The target is a deazaflavin-dependent oxidoreductase of the nitroreductase family, from Promicromonosporaceae. The site is a broad, largely hydrophobic surface assembled from helices, strands and loops, with several arginines among the nonpolar side chains.

Target sequence: MAAPEFVVQAGKVINPWVLRVAGRVPPAVVLHHVGRRSGKEYRTPVVAFAARPEQEILAVVPLPWGSNTDWVRNTMSSGTVRLTRGGLDYLVKDVRVVPAYEVVDWLARVPSVLLSALGIEECLVGTLHQG

The starting design, a 76-residue minibinder: MSMEEQLNKNLSKEHEAEDAIVVFGLMYIIFKEHAGDDKKGKKKIKKWRKKLDKQVKKEAGVSIDEAVAKVDELAQ

Predicted structure:
């Protein structure tokens, strides 16, 4: 078994300041996900961008630490998660992990430059609904 | 403002320099939090800090430390 790349685990200590930033300063957001074994709720700060390749709006979350992390696995298991952005709640449905090259052309220039500059290869995506 | 406009407000058009400051600062803050205290994660964050610093200087003329300070100000 390869050790997880990652270092963020559901329920680990999260700096309260980082959670405050994520809940207040877009495009940082707070993802609310459920532990796939414990059933407990967790909050994870992430960055989420918007894309509209078709009629619906997609939330696009870069995965700089890869998809093999507790919060990504929990989110994938649930298929639907809550997202807090700028003090408002949304739902993200049909959650999936995709290669970054599938979404980069949907993003504004600054986000797309970031994905390239940091060599981010995967994103979590899902359909955004008002919560 | 529509939900789409709110989500894209900081990410497009005539405000790219200001958007870059916030986006790059947030990326550093969030990604660093995910790295935690792990030695491997700290090394990756050091490399990313250099890349983010280069990009935010290019896009907005400020350092990554200045971008982080701006985010902190906005979070008050």
């Amino acid at each position: 078994m390869a050790a997880p790349e990652f270092v963020v685990q559901a329920g680990k200590v999260i700096n309260p300041w980082v959670l405050r930033v994520a809940g207040r300063v877009p495009p940082a957001v707070v993802l609310h996900h459920v532990g796939r074994r414990s059933g407990k709720e967790y909050r994870t700060p992430v960055v989420a961008f918007a894309a509209r390749p078709e009629q619906e709006i997609l939330a696009v979350v870069p995965l700089p630490w890869g998809s093999n992390t507790d919060w990504v696995r929990n989110t994938m298991s649930s298929g639907t998660v809550r997202l807090t952005r700028g003090g408002l709640d949304y739902l993200v449905k049909d959650v999936r992990v995709v290669p970054a090259y599938e979404v980069v052309d949907w993003l504004a220039r600054v986000p797309s430059v970031l994905l390239s500059a940091l060599g981010i290869e995967e994103c979590l995506v899902g359909t955004l609904h008002q919560g | 403002m529509s939900m789409e406009e709110q989500l894209n407000k900081n990410l497009s058009k005539e405000h790219e320099a200001e958007d870059a400051i916030v986006v790059f600062g947030l990326m550093y803050i969030i990604f660093k939090e995910h790295a935690g205290d792990d030695k491997k994660g700290k090394k990756k964050i050091k490399k990313w800090r250099k890349k983010l610093d280069k990009q935010v200087k290019k896009e907005a003329g400020v350092s990554i430390d200045e971008a982080v300070a701006k985010v902190d100000e906005l979070a008050q």

All structures and outcomes here are computed predictions, and none has been tested experimentally.

The binder has four helices. Helix 2 supplies the main hydrophobic face, helix 1 lies against the target's strands, helix 3 covers target W65 and L118, and helix 4 meets target W17 and V21. Each candidate is made from the best design so far, the parent, and compared with it. Mutations always refer to the binder.

L11M leaves predicted binding about the same. In the loop after helix 1, leucine rests against target F49 and P111, whereas the more flexible methionine finds no lasting partner. That loss seems to cost little, and the parent stays.

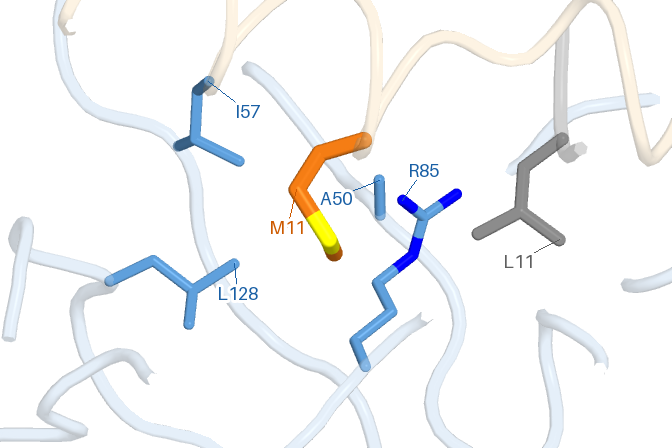
L11M near target A50, I57, R85 and L128, with the old binder overlaid on the new pose, the old side chain gray, the new one orange and target residues blue. Dashes in these pictures mark polar contacts in a single prediction; a bond that most other predictions lack is treated as absent in the text.

With D38P, predicted binding is essentially unchanged. Proline restricts the backbone in the loop between helices 2 and 3, but neither residue engages the target consistently, so aspartate remains.

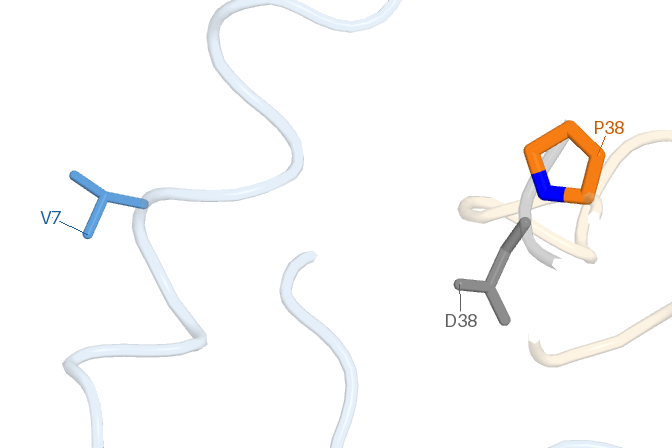
D38P beside target V7.

N8M + E16V + G41T makes no real difference to predicted binding. On helix 1, methionine reaches target I57, and on helix 3, threonine settles against target W65. Valine, on helix 2, gives up the salt bridge to target R109. The gains and losses may cancel, and none of the mutations is kept.

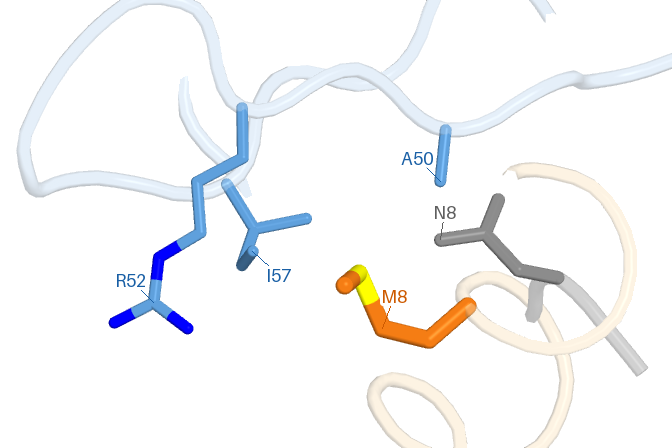
N8M with target A50, R52 and I57.

Predicted binding holds level with L74Y. This helix 4 position leans on target V25 as either leucine or tyrosine, so the larger ring finds no additional partner. Leucine stays.

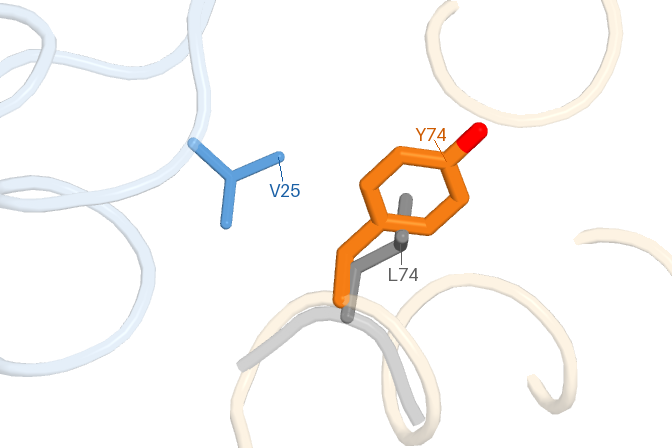
L74Y next to target V25.

L7H gives stronger predicted binding and becomes the parent. The helix 1 leucine sits against target A50, R85 and L128, while histidine holds no stable contact, and binder E4 loses its salt bridge to target R52. Farther away, binder M27, F31 and W48 gain packing against target P64, W65 and I120, respectively. The binder may be settling differently, but the local contacts do not explain the gain.

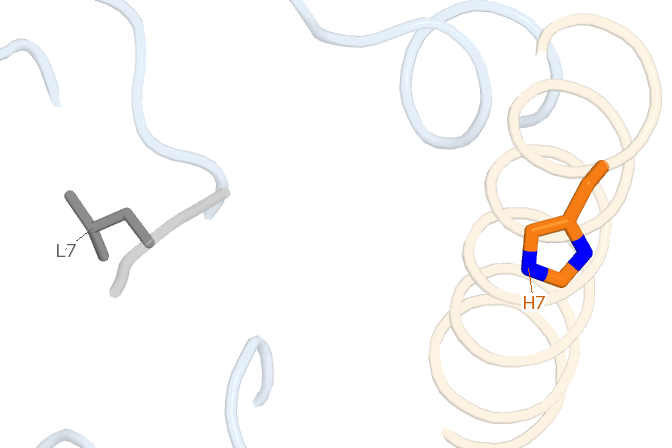
L7H, with the old binder overlaid on the new pose and no target residue near enough to draw.

For M27F + K44E + E59T, predicted binding matches the parent's. Phenylalanine on helix 2 keeps methionine's partners, target V47, P64 and L114, and extends to P62, L118 and I120. On helix 3, the other mutations remove a hydrogen bond to the target P64 backbone and a salt bridge to target R109. Extra packing may offset the polar losses, but the set is not adopted.

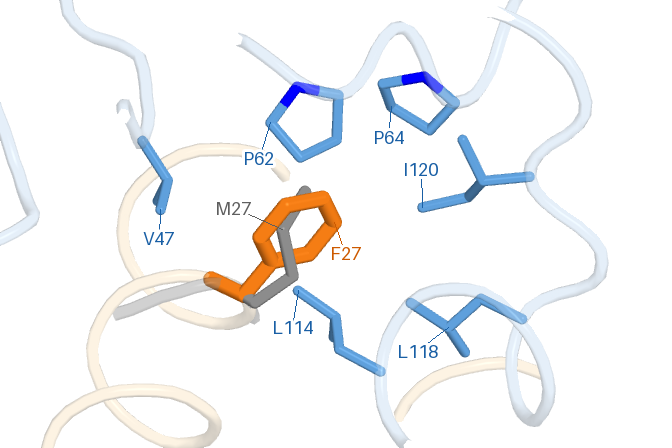
M27F among target V47, P62, P64, L114, L118 and I120.

K9G has no appreciable effect on predicted binding. Neither lysine nor glycine at this loop position stays in touch with the target, and the parent is retained.

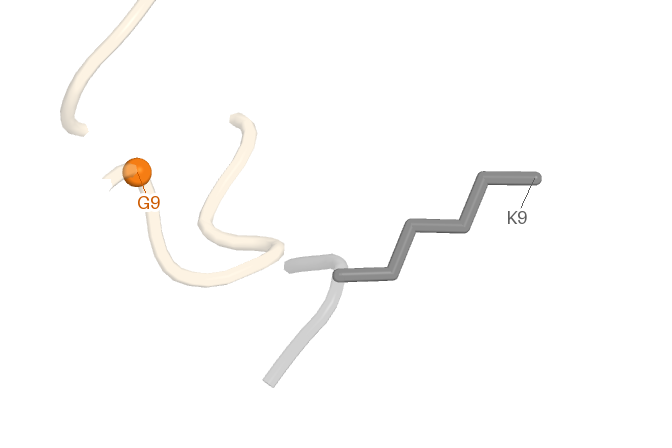
K9G, with the old binder superposed on the new pose and no target residue within drawing range.

E16W + V23E + E33P, all on helix 2, comes out about even in predicted binding. Tryptophan trades the salt bridge with target R109 for packing across R109, V110 and V113. Glutamate at 23 keeps target P27 and V110 but loses F49. Proline only grazes target V18, giving up glutamate's contacts with target I14 and N15. Such drastic substitutions may hide opposing effects, and none is carried forward.

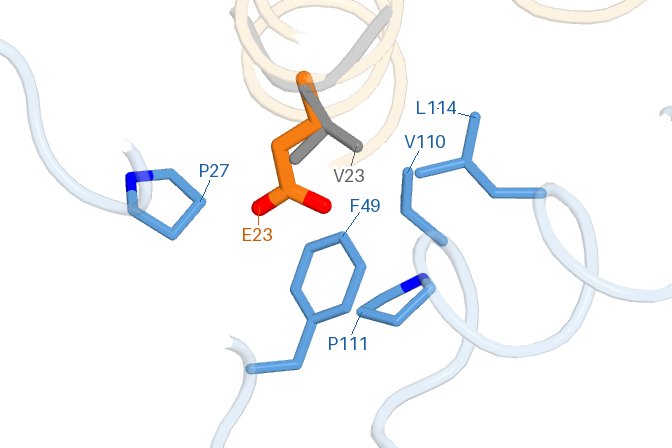
V23E with target P27, F49, V110, P111 and L114.

E33R makes predicted binding much weaker. Glutamate lies against target I14, N15 and V18 and hydrogen-bonds to the N15 backbone; arginine retains only I14 and V18. Since the proline candidate also lacks that bond, its loss is probably not the whole explanation. A long, positively charged side chain near target K12 may add a penalty of its own. Glutamate stays.

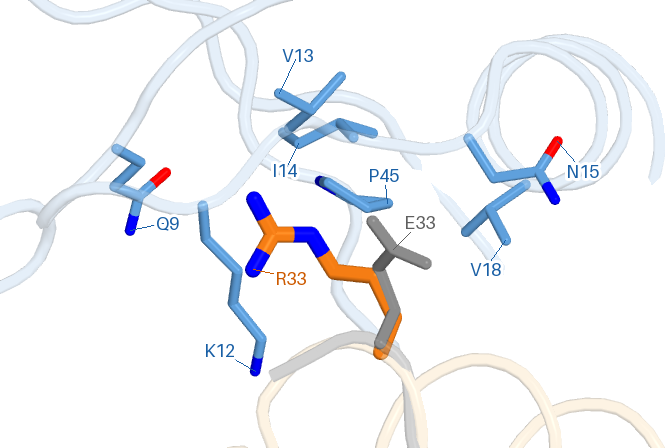
E33R beside target K12, I14, N15 and V18.

Predicted binding is stronger with F31L, which becomes the parent. Leucine on helix 2 preserves the packing against target P64 and W65, although the backbone hydrogen bond to W65 disappears. Binder F24 now reaches target V110 and V113, and the binder E33 backbone bonds to target K12. The smaller side chain plausibly lets the whole helix seat more comfortably.

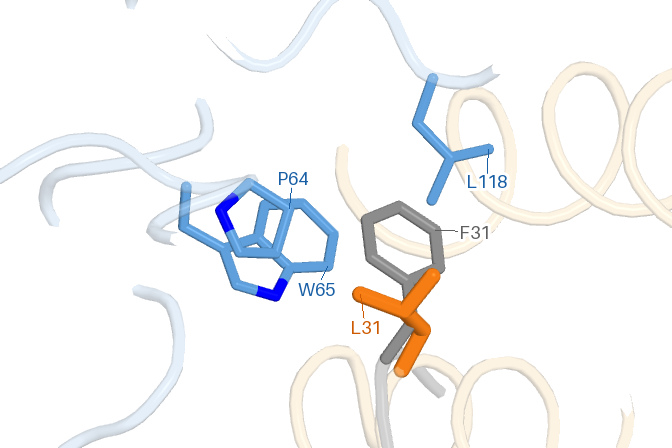
F31L with target P64, W65 and L118.

On this parent, K9G again leaves predicted binding where it is. The position still has no persistent target partner with either residue, and lysine is retained.

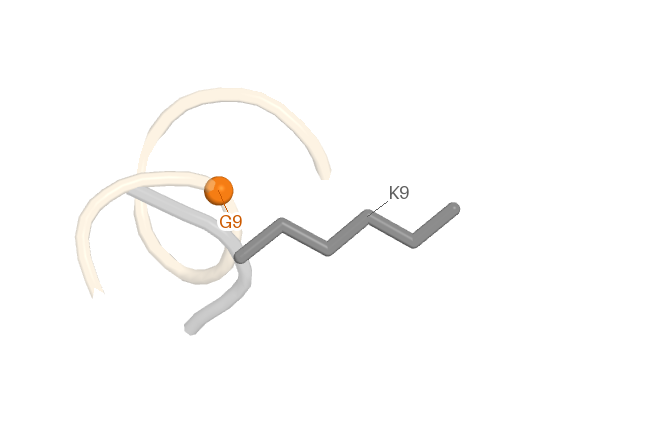
K9G, with no target residue close enough to show.

E33L weakens predicted binding and is set aside. Here glutamate forms a salt bridge and a backbone hydrogen bond with target K12, besides its bond to the target N15 backbone. Leucine replaces these with nonpolar contacts to target V18 and P45, while binder H34 loses its hydrogen bond to target W65. This target loop seems to suit a carboxylate, although the proline combination suggests its absence can be tolerated in some settings.

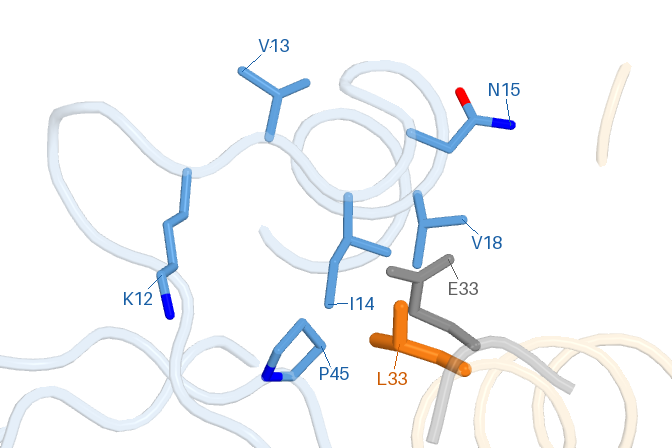
E33L among target K12, I14, N15, V18 and P45.

D19A is neutral for predicted binding. Aspartate on helix 2 touches target V110, which the shorter alanine only brushes. The charge has no salt-bridge partner on the target and appears dispensable, but the parent stands.

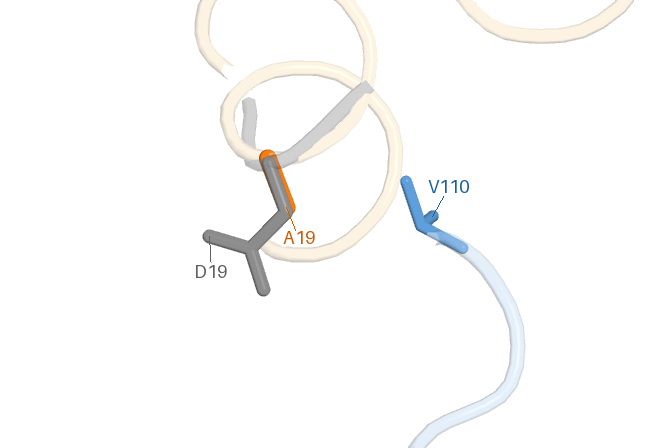
D19A next to target V110.

L31F + K40F + Q55R yields weaker predicted binding and is dropped. The restored ring at 31 contacts target P64, L118 and I120 but leaves W65, and binder F24 loses target V110 and V113. On helix 3, F40 picks up target P4, while R55 keeps target V113 but loses A117. The result agrees with the earlier preference for leucine at 31, though the other mutations may share the blame.

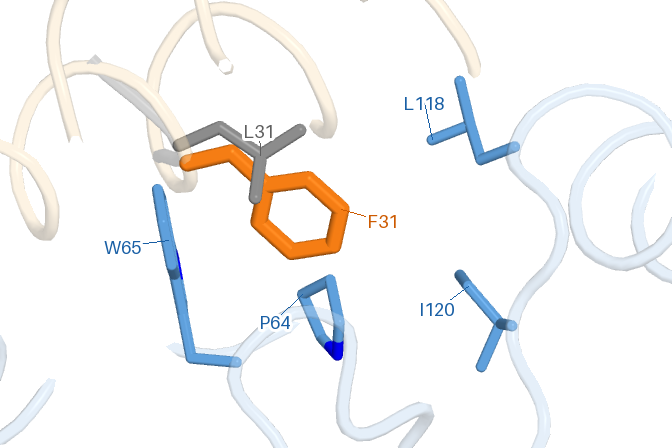
L31F with target P64, W65, L118 and I120.

Predicted binding hardly moves with E16L. Leucine lies along target R109 in place of glutamate's salt bridge. Together with the valine and tryptophan candidates, this suggests that the charge pair is replaceable. The parent keeps glutamate.

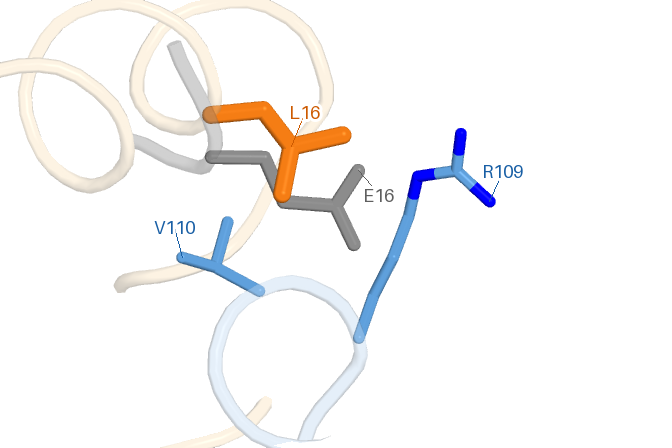
E16L beside target R109 and V110.

H7L + K9G + D19A strengthens predicted binding, and all three pass into the parent. Histidine, which by now hydrogen-bonds to the target A50 backbone, gives way to a leucine nestled against target A48, F49, A50 and Y90, with its own backbone bonded to target R85. Glycine skims target P26, alanine maintains contact with target V110, and binder M3 gains target Y90, H129 and Q130.

K9G and D19A are each neutral alone, and leucine at 7 fares worse than histidine in the starting background. Perhaps a more flexible loop lets helix 1 place the leucine better, but H7L is not tested alone on this parent, so no single mutation earns the credit.

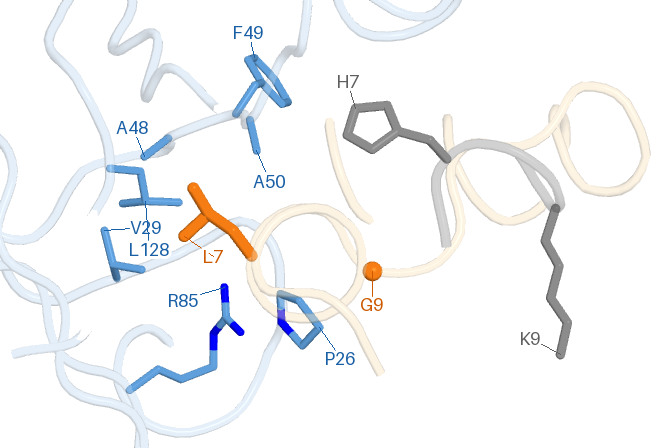
H7L and K9G near target P26, A48, F49, A50 and R85, with the old binder overlaid on the new pose.

With N8E, predicted binding is weaker. The helix 1 asparagine rests on target A50 and hydrogen-bonds to its backbone, whereas glutamate makes no lasting contact. Neighbouring binder residues E4, Q6 and L7 also lose some packing. An amide can donate a hydrogen bond where a carboxylate cannot, which may matter in this arrangement of the helix. Asparagine stays.

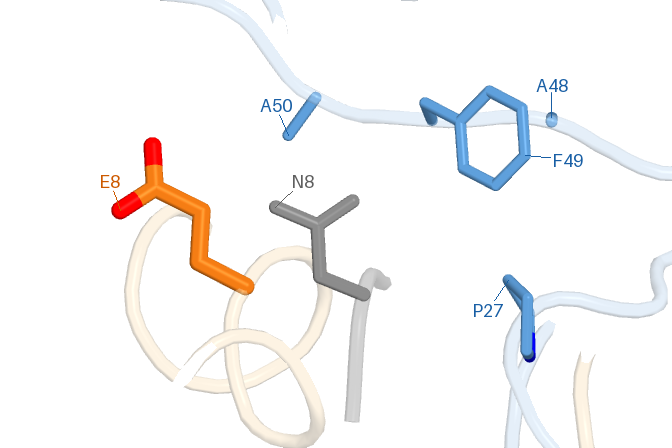
N8E with target P27, A48, F49 and A50.

A75L brings no clear change in predicted binding. On helix 4, alanine touches target V21 and bonds through its backbone to target R24. Leucine spreads over target W17, V21 and R24, but that bond is lost, as is the salt bridge from binder D72 to target R20. The exchange looks even, and alanine remains.

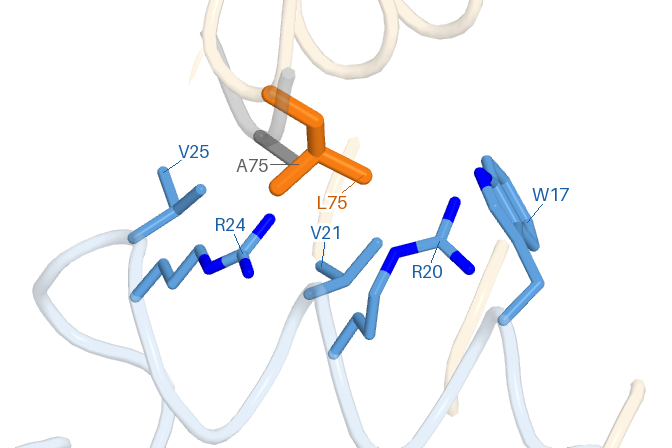
A75L among target W17, R20, V21, R24 and V25.

The best design overall is the H7L + K9G + D19A candidate: MSMEEQLNGNLSKEHEAEAAIVVFGLMYIILKEHAGDDKKGKKKIKKWRKKLDKQVKKEAGVSIDEAVAKVDELAQ

Because position 7 returns to leucine, it differs from the start by K9G + D19A + F31L. Its predicted binding is much stronger than the starting design's, and its interface is modelled with confidence.

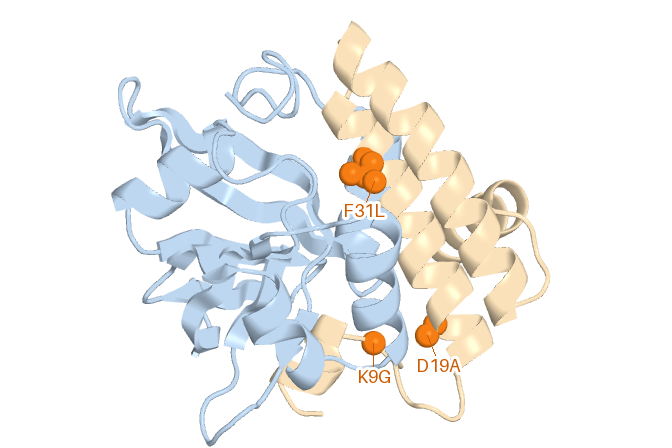
The whole final complex, with the target pale blue, the binder pale orange and side chains that differ from the start as orange spheres.

Against this target, the predictions favor a long hydrophobic face on helix 2. Binder V23, F24, L26, M27, I29 and I30 cover a surface that includes target V18, P27, P45, V47, V110 and L114. At binder position 31, leucine is preferred to phenylalanine beside target P64 and W65, a patch that binder W48 also covers. Binder M3 and L7 hold helix 1 against the target's strands, although the preference at 7 depends on context, and binder V71, L74 and A75 provide nonpolar contacts from helix 4.

The predictions also favor polar side chains that meet the target's backbone: glutamate at binder 33, by target N15, and asparagine at binder 8, by target A50. Arginine or leucine at 33 and glutamate at 8 are the substitutions to avoid. Glycine at 9 and alanine at 19 accompany a predicted gain only in combination, position 16 tolerates varied side chains, and extra bulk at 74 or 75 brings no predicted benefit.